The target is the 50S ribosomal protein L7Ae-like protein of a Bacillota bacterium: MAISGSECGTSLSVGTKQTKLAIEKGEAVKVFIAGDADAKLVEPIAELCRELGIPLVSVVSMRELGKACGIQVGAAAAAMVRK

The starting binder is a nanobody: QVQLQESGGGLVQAGGSLRLSCATSTHLGNLVAVAWFRQAPGKEREFVAVLYIGLGVSDYANSVKNRFTISRDNAKNTVYLQMNSLKPEDTAVYYCAAGTGGARSLSADDYDNWGQGTQVTVSS

Predicted starting complex, target first:
């Protein structure tokens, strides 16, 4: 069942491209990075978070981040978003 | 499907406290998020609080921030909403909702498991 007409708080955006997009739109309120992710993939996200003052949280692994976000694969990054 | 049952509602004077419970039919680790919503008569259901289970982070509506606390007990498969400093405008039916995922993101519309609700009435 969907809730319409009011804000339902935050939601999750999962993946490096989706996380970057959420940051660029000004919608990301907290960002998560997997500790075992390829630094080349996640370092640009970490830099954006520092520049924009967005809290950045490390999660131990891509497997754990993917599981926490309810997907069948690992995730290198995710964002908690509010529109 | 995940079954949710709220309890702990009742009548309380303004300034008082209540703790709501949301018992789930599954281990909390199988859920992405558990949230509380409330609905006053003649109003739309509104967000109160969310706990992202695996991420271990929470968020609150501004109207309840610093008065309400969401928490959990994994052994009992239960999420709680501690409500302090209650006001008459907190009067509503309170619903818990769970998101199990299956997409790369959870939006507000992804809460597809709901309890039946518990009434909270705050008298002045």
């Amino acid at each position: 069942m969907a809730i319409s007409g009011s804000e339902c708080g935050t939601s999750l955006s999962v993946g490096t491209k989706q996380t970057k997009l959420a940051i660029e739109k000004g919608e990301a309120v907290k960002v998560f990075i997997a500790g075992d992710a390829d630094a080349k993939l996640v370092e640009p996200i970490a830099e954006l978070c520092r520049e924009l003052g967005i809290p950045l949280v490390s999660v131990v692994s891509m497997r754990e981040l993917g599981k926490a976000c309810g997907i069948q694969v690992g995730a290198a990054a995710a964002a908690m978003v509010r529109k | 499907q995940v079954q949710l049952q709220e309890s702990g509602g009742g009548l309380v004077q303004a300034g008082g406290s209540l703790r709501l419970s949301c018992a789930t039919s599954t281990h909390l680790g199988n859920l992405v998020a558990v949230a509380w919503f409330r609905q006053a008569p003649g109003k739309e259901r509104e967000f109160v609080a969310v706990l992202y289970i695996g991420l271990g982070v929470s968020d609150y509506a501004n109207s309840v921030k610093n008065r309400f606390t969401i928490s959990r007990d994994n052994a009992k498969n239960t999420v709680y909403l501690q409500m302090n400093s209650l006001k008459p405008e907190d009067t509503a039916v309170y619903y818990c909702a769970a998101g199990t995922g299956g997409a790369r993101s959870l939006s507000a519309d992804d809460y597809d498991n709901w309890g039946q609700g518990t009434q909270v009435t705050v008298s002045s």

The site joins a target loop around Thr10, strand residues Ser11, Leu12, Phe32 and Met80, and a helix end at Ala68 and Cys69, followed by Gly70. The binder's second recognition loop, CDR2, covers the strands, while CDR1 and CDR3 reach the helix end. Both chains are numbered sequentially, with no antibody scheme. Every structure and outcome here comes from computation rather than measurement.

Q: Binder Tyr52 in CDR2 hydrogen-bonds to target Thr10 and Ser11 and rests on Leu12 and Met80. In CDR3, Leu106 grazes target Ser11 and Leu12, and Asp112 has no steady partner. What does Y52W+L106S+D112E do?

A: Predicted binding is much stronger, and this variant becomes the current lead. In a shifted pose, Trp52 packs against the same four target residues without the hydrogen bonds, Ser106 bonds to the target's Thr10 backbone, and Glu112 stays free. A broader ring and new backbone pairing may both help, but their effects are not separated here.

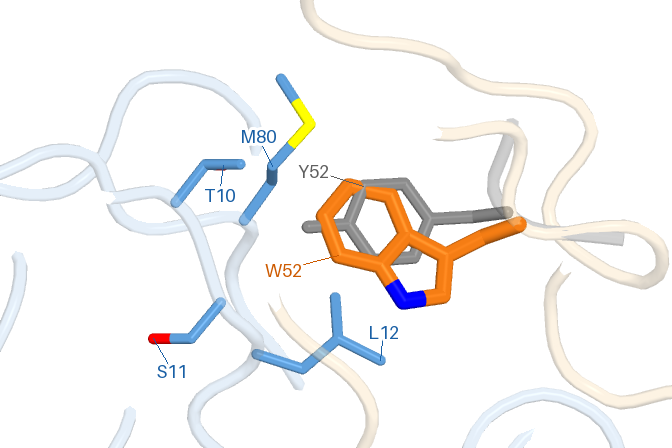
Y52W, with the old side chain gray, the new one orange, and target Thr10, Ser11, Leu12 and Met80 blue. In every panel, a dashed line is a polar contact in that particular model; some don't hold up in repeat predictions, and the text doesn't count them.

Q: Leu55 in CDR2 sits against target Leu12, Phe32 and Ala68. How does L55F fare?

A: Computed binding goes down sharply. The ring also reaches target Leu65, Cys69 and Met80, but the pose moves, and binder Val32, Phe47 and Val57 each lose a contact. The patch seems to accept the larger side chain only by displacing the rest of the binder.

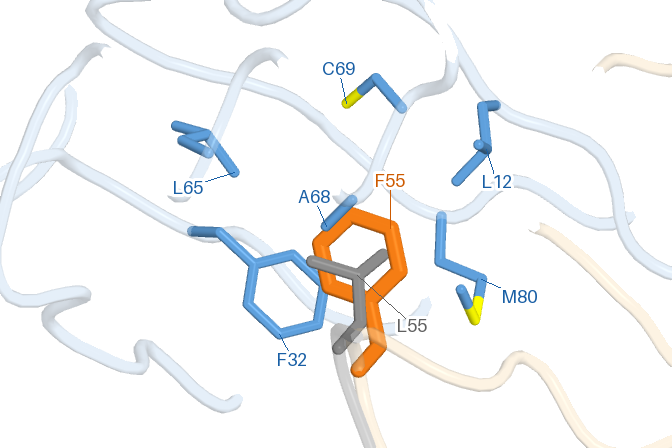
L55F among target Leu12, Phe32, Leu65, Ala68, Cys69 and Met80.

Q: In CDR3, Gly102 and Ser106 pair backbones with target Gly70 and Thr10 respectively, while binder Arg104 brushes target Ser11 and Leu12. What follows from G102L+R104L+S106N?

A: The variant is strongly disfavored by the calculation. No reliable pose emerges, so contacts cannot show which mutation is responsible.

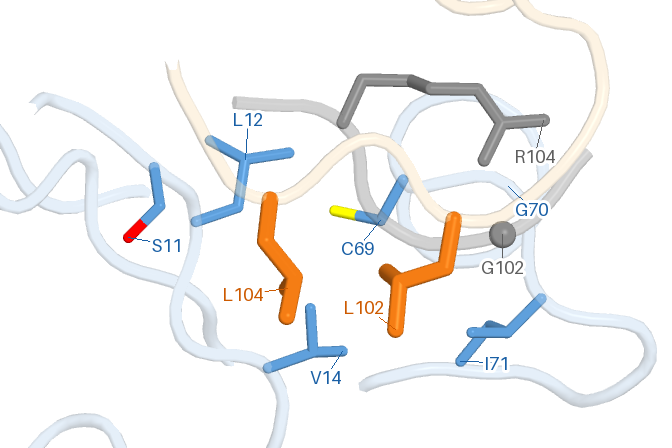
G102L and R104L laid onto the earlier pose, near target Ser11, Leu12, Cys69 and Gly70.

Q: What about L55I+R104N, which alters the binder leucine on target Leu12, Phe32 and Ala68 and the arginine skimming target Ser11 and Leu12?

A: It scores far below the current lead and cannot be placed with confidence. Isoleucine branches closer to the backbone than leucine and may fit poorly, though R104N could also be responsible.

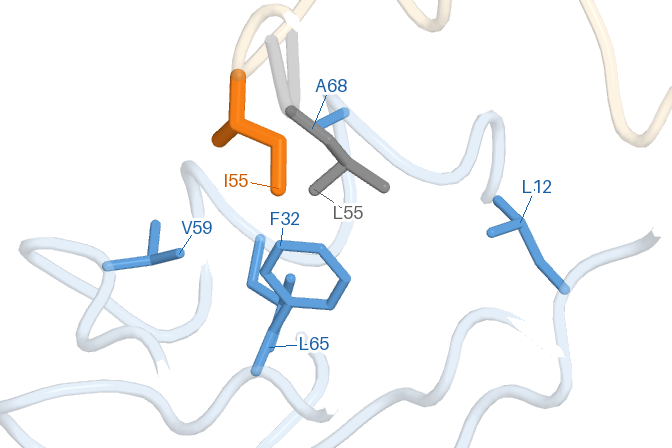
L55I laid onto the earlier pose, near target Leu12, Phe32, Leu65 and Ala68.

Q: L55F+G102Y+S106V changes that same leucine and the binder residues bonded to target Gly70 and Thr10. What happens?

A: Predicted binding is much weaker, with no dependable pose. L55F is already unfavorable alone, and its companions do not rescue it.

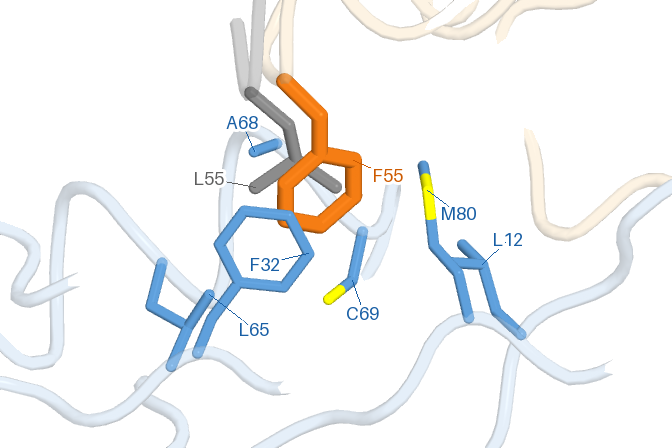
L55F with target Leu12, Phe32, Leu65, Ala68, Cys69 and Met80.

Q: Gly29 in CDR1 and Ala103 in CDR3 lightly touch target Lys67 and Cys69 respectively, and binder Ser106 bonds to target Thr10. How does G29Y+A103V+S106L compare?

A: It is computed to be very unfavorable. Tyr29 and Val103 remain marginal, while Leu106 lies against target Gly9 and Thr10 without the serine's hydrogen bonds. Losing those bonds is a plausible cause.

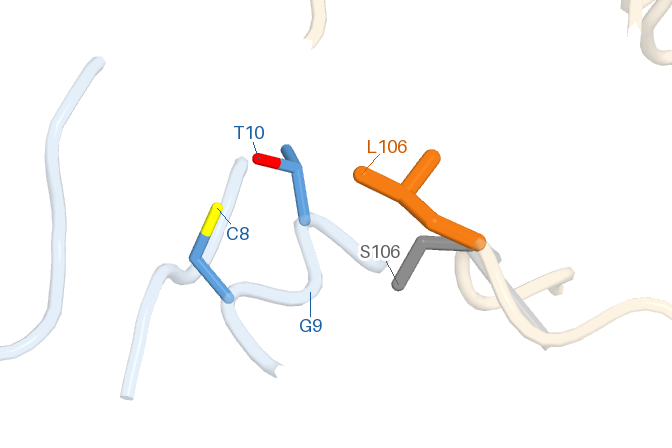
S106L beside target Cys8, Gly9 and Thr10.

Q: In CDR2, Val57 contacts target Lys30, Phe32 and Met80, and binder Asp59 bonds to target Thr10 and forms a salt bridge with Arg82. Gly101 in CDR3 grazes target Gly70. What does V57T+D59E+G101D do?

A: Computed binding drops steeply, and the pose is uncertain. A hydroxyl on a largely nonpolar patch, a longer acid at the salt bridge or an added charge could each be costly.

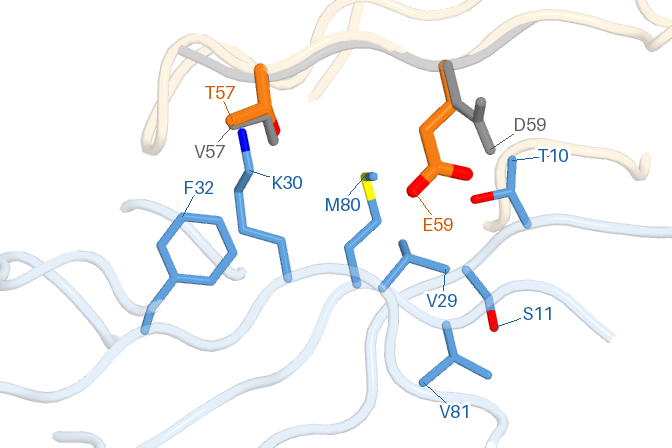
V57T and D59E laid onto the earlier pose, near target Thr10, Lys30, Phe32 and Met80.

Q: Ser58 in CDR2 only just reaches target Met80, and binder Gly102 bonds to target Gly70. Where does S58D+G102A land?

A: It scores well below the current lead. The pose shifts, Asp58 finds no steady partner, and Ala102 loses the backbone bond, merely brushing target Cys69 and Gly70. The bond appears to go with little in return, though the new charge may also matter.

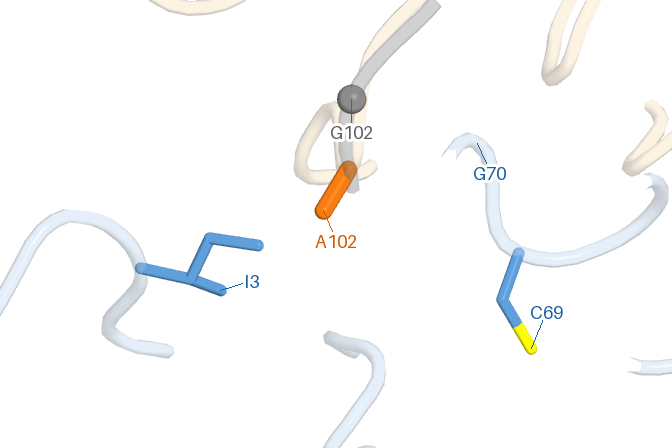
G102A with target Ile3, Cys69 and Gly70.

Q: V50F+G102D replaces the same glycine, along with a CDR2 valine in faint contact with target Thr10. What is the result?

A: Predicted binding is weaker. Phe50 now leans on target Thr10, but binder Phe47 and Trp52 lose their packing there, and Asp102 lacks the bond to target Gly70. The new ring may simply crowd out its neighbors.

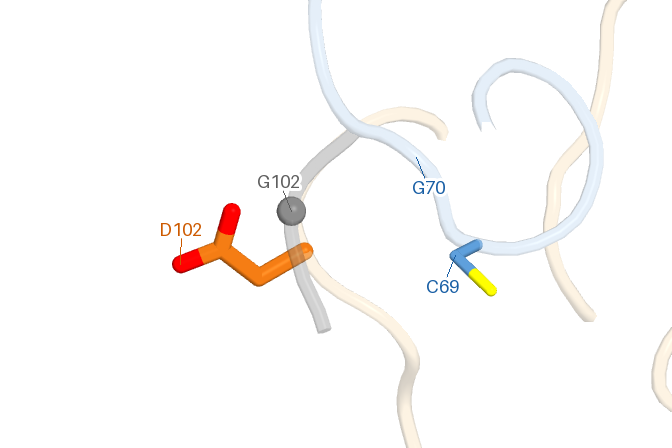
G102D beside target Cys69 and Gly70.

Q: How does G102N fare, changing only the binder glycine paired with target Gly70?

A: It is favored by the calculation and becomes the current lead. Asn102 makes no steady contact, but binder Arg104 now packs against target Leu12, pairs backbones with it and bonds to the target's Cys69 backbone. The benefit is probably indirect, through a rearranged CDR3 that more than replaces the lost bond.

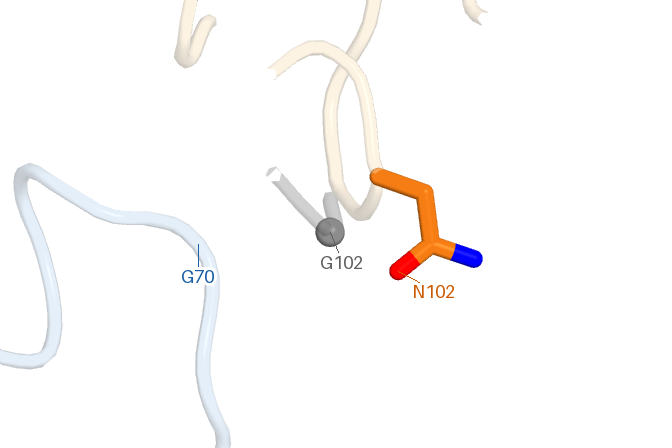
G102N with target Gly70.

Q: Binder Asp59 holds target Thr10 and Arg82. In CDR3, Gly101 skims target Cys69 and Gly70, and binder Ser105 rests on target Ser11. What comes of D59Q+G101D+S105D?

A: The calculation strongly disfavors it and gives no trustworthy pose. Neutral glutamine cannot keep a salt bridge, and two new acids may be hard to accommodate so near the target.

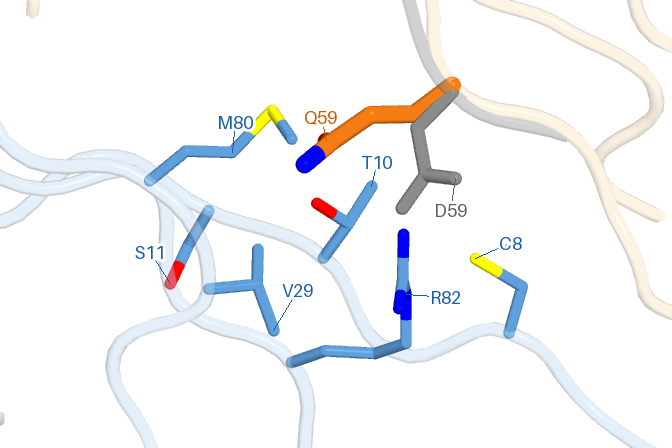
D59Q laid onto the earlier pose, near target Thr10, Met80 and Arg82.

Q: Binder Ser106 still hydrogen-bonds to the target's Thr10 backbone. What does S106L, a return to the starting residue, do alone?

A: Computed binding falls a long way. Leu106 packs against target Cys8 and Thr10, but the hydrogen bonds vanish, as does the one from binder Arg104 to target Cys69. This isolates the value of serine, which likely lets the two backbones approach closely.

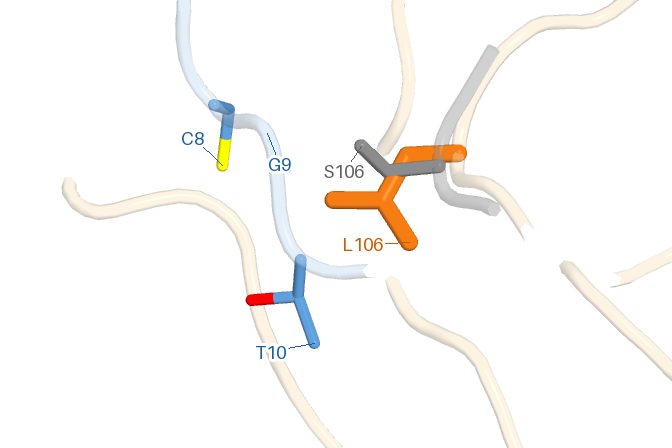
S106L near target Cys8, Gly9 and Thr10.

Q: Binder Gly101 has only glancing contact with target Cys69 and Gly70. What is the effect of G101V?

A: Predicted binding is about the same, and the mutation is not kept. Val101 just grazes target Gly70 and Gln72, suggesting an edge position with room to spare but little to grip.

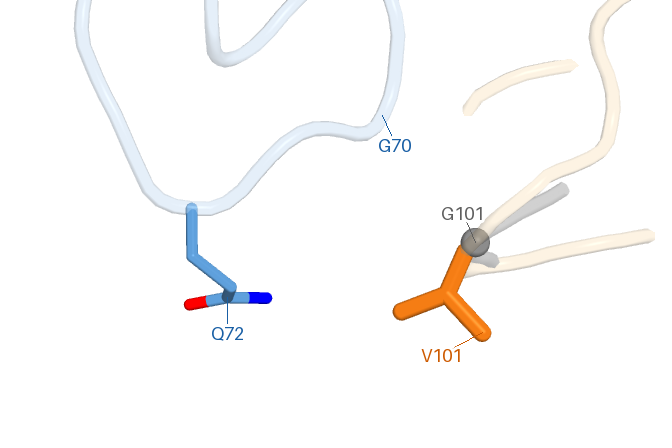
G101V with target Gly70 and Gln72.

Q: Ala33 in CDR1 has no steady target contact, whereas binder Arg104 packs against and bonds to target Leu12 and Cys69. How does A33V+R104D fare?

A: It scores above the current lead and takes its place. Val33 stays off the target, and Asp104 only brushes target Gly9, Thr10 and Ser11. Other binder residues now supply hydrogen bonds: Trp52 and Ser105 to target Thr10, Asn102 to the target's Leu12 backbone, and framework Asn62 to target Glu7. Binder Asp59 loses its bond to target Thr10. The interface seems to resettle, and neither mutation can be credited alone.

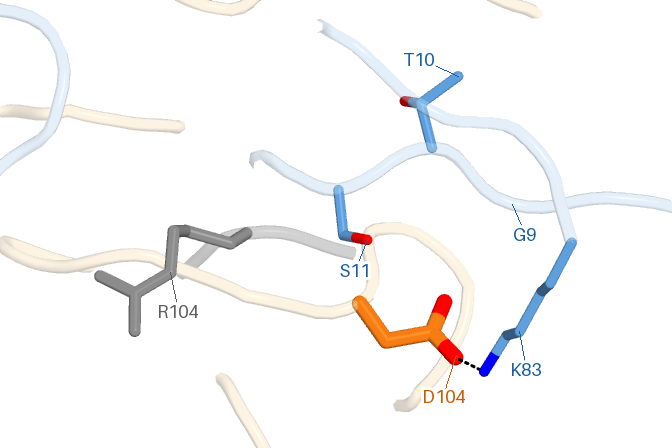
R104D, with the old binder laid onto the new pose, near target Gly9, Thr10, Ser11 and Lys83.

Q: Binder Trp52 covers target Thr10, Ser11, Leu12 and Met80, and binder Asn102 bonds to target Leu12. What does W52R+N102Y do?

A: Predicted binding is far weaker, and no convincing pose is found. A charge in place of the central ring probably suits the nonpolar surface poorly, though the bulky tyrosine may contribute.

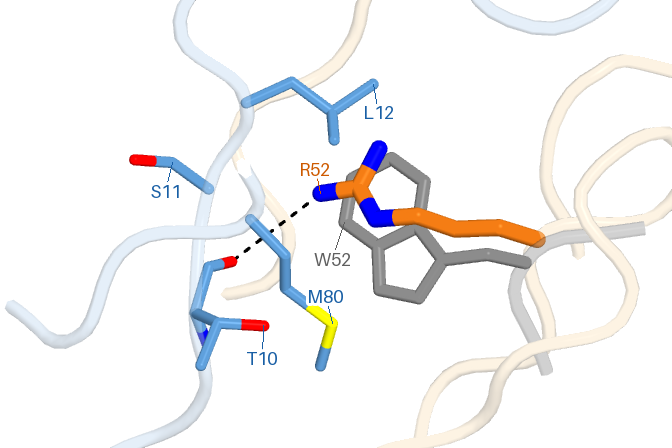
W52R among target Thr10, Ser11, Leu12 and Met80.

Q: Binder Asp59 lies against target Thr10 and pairs with target Arg82. What happens with D59S?

A: Computed binding goes down. Ser59 bonds to the target's Cys8 backbone, but the salt bridge is gone, along with the bond from binder Asn62 to target Glu7. The new hydrogen bond apparently cannot make up for them.

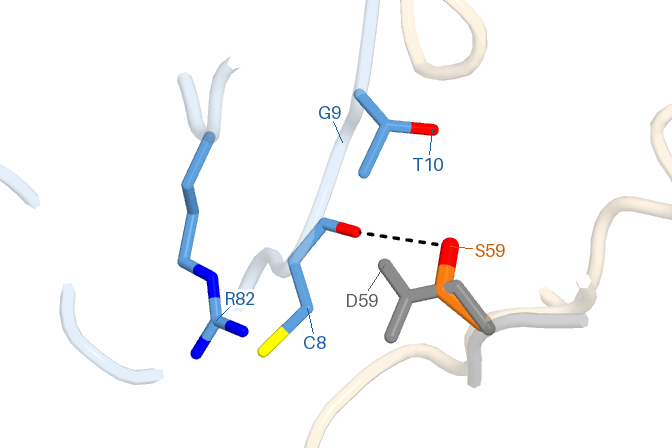
D59S with target Cys8, Gly9, Thr10 and Arg82.

Q: Binder Asp104 lightly touches target Gly9, Thr10 and Ser11. How does D104L compare?

A: It is computed to be unfavorable. Leu104 settles on target Gly9, while binder Trp52 loses its packing on target Thr10. Aspartate may better suit a spot near target Lys83, but the contacts do not establish this.

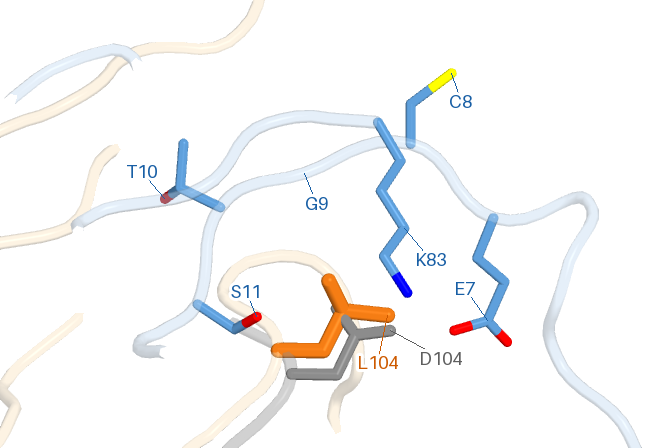
D104L near target Gly9, Thr10, Ser11 and Lys83.

The best design carries A33V+Y52W+G102N+R104D+L106S+D112E, with a confidently modelled interface and much stronger predicted binding than the start: QVQLQESGGGLVQAGGSLRLSCATSTHLGNLVVVAWFRQAPGKEREFVAVLWIGLGVSDYANSVKNRFTISRDNAKNTVYLQMNSLKPEDTAVYYCAAGTGNADSSSADDYENWGQGTQVTVSS

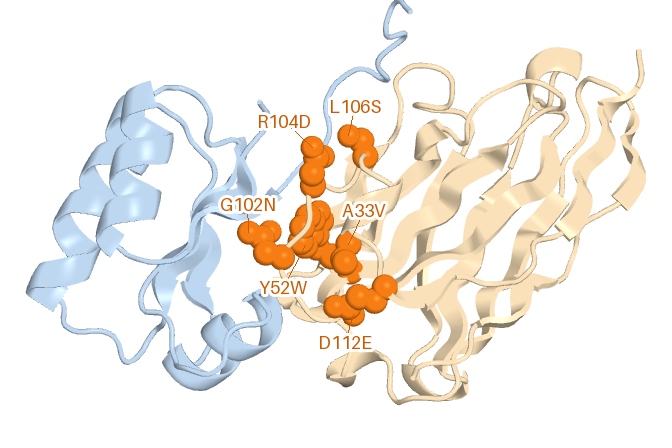
The final complex, with the target pale blue, the binder pale orange and side chains that differ from the start as orange spheres.

Against this target, the predictions favor an interface carried by CDR2. A broad aromatic at binder position 52 spans target Thr10 to Leu12 and Met80, although tryptophan is never tried alone. Moderately sized aliphatic residues, binder Leu55 and Val57, cover the patch around target Phe32, and aspartate at binder position 59 meets target Arg82. At the edges, binder Val32 touches target Cys69 and binder Asn62 bonds to target Glu7.

In CDR3, they favor small polar residues: asparagine at 102, aspartate over leucine at 104, and serine at 106. This loop hydrogen-bonds to the target's backbone at Thr10 and Leu12, through binder Ser105 and Asn102 in the best design. The calculations argue against phenylalanine at binder position 55, leucine at 104 or 106, and loss of the acid at 59. Extra hydrophobic contact tends to be disfavored when it costs backbone hydrogen bonds or a neighbor's packing.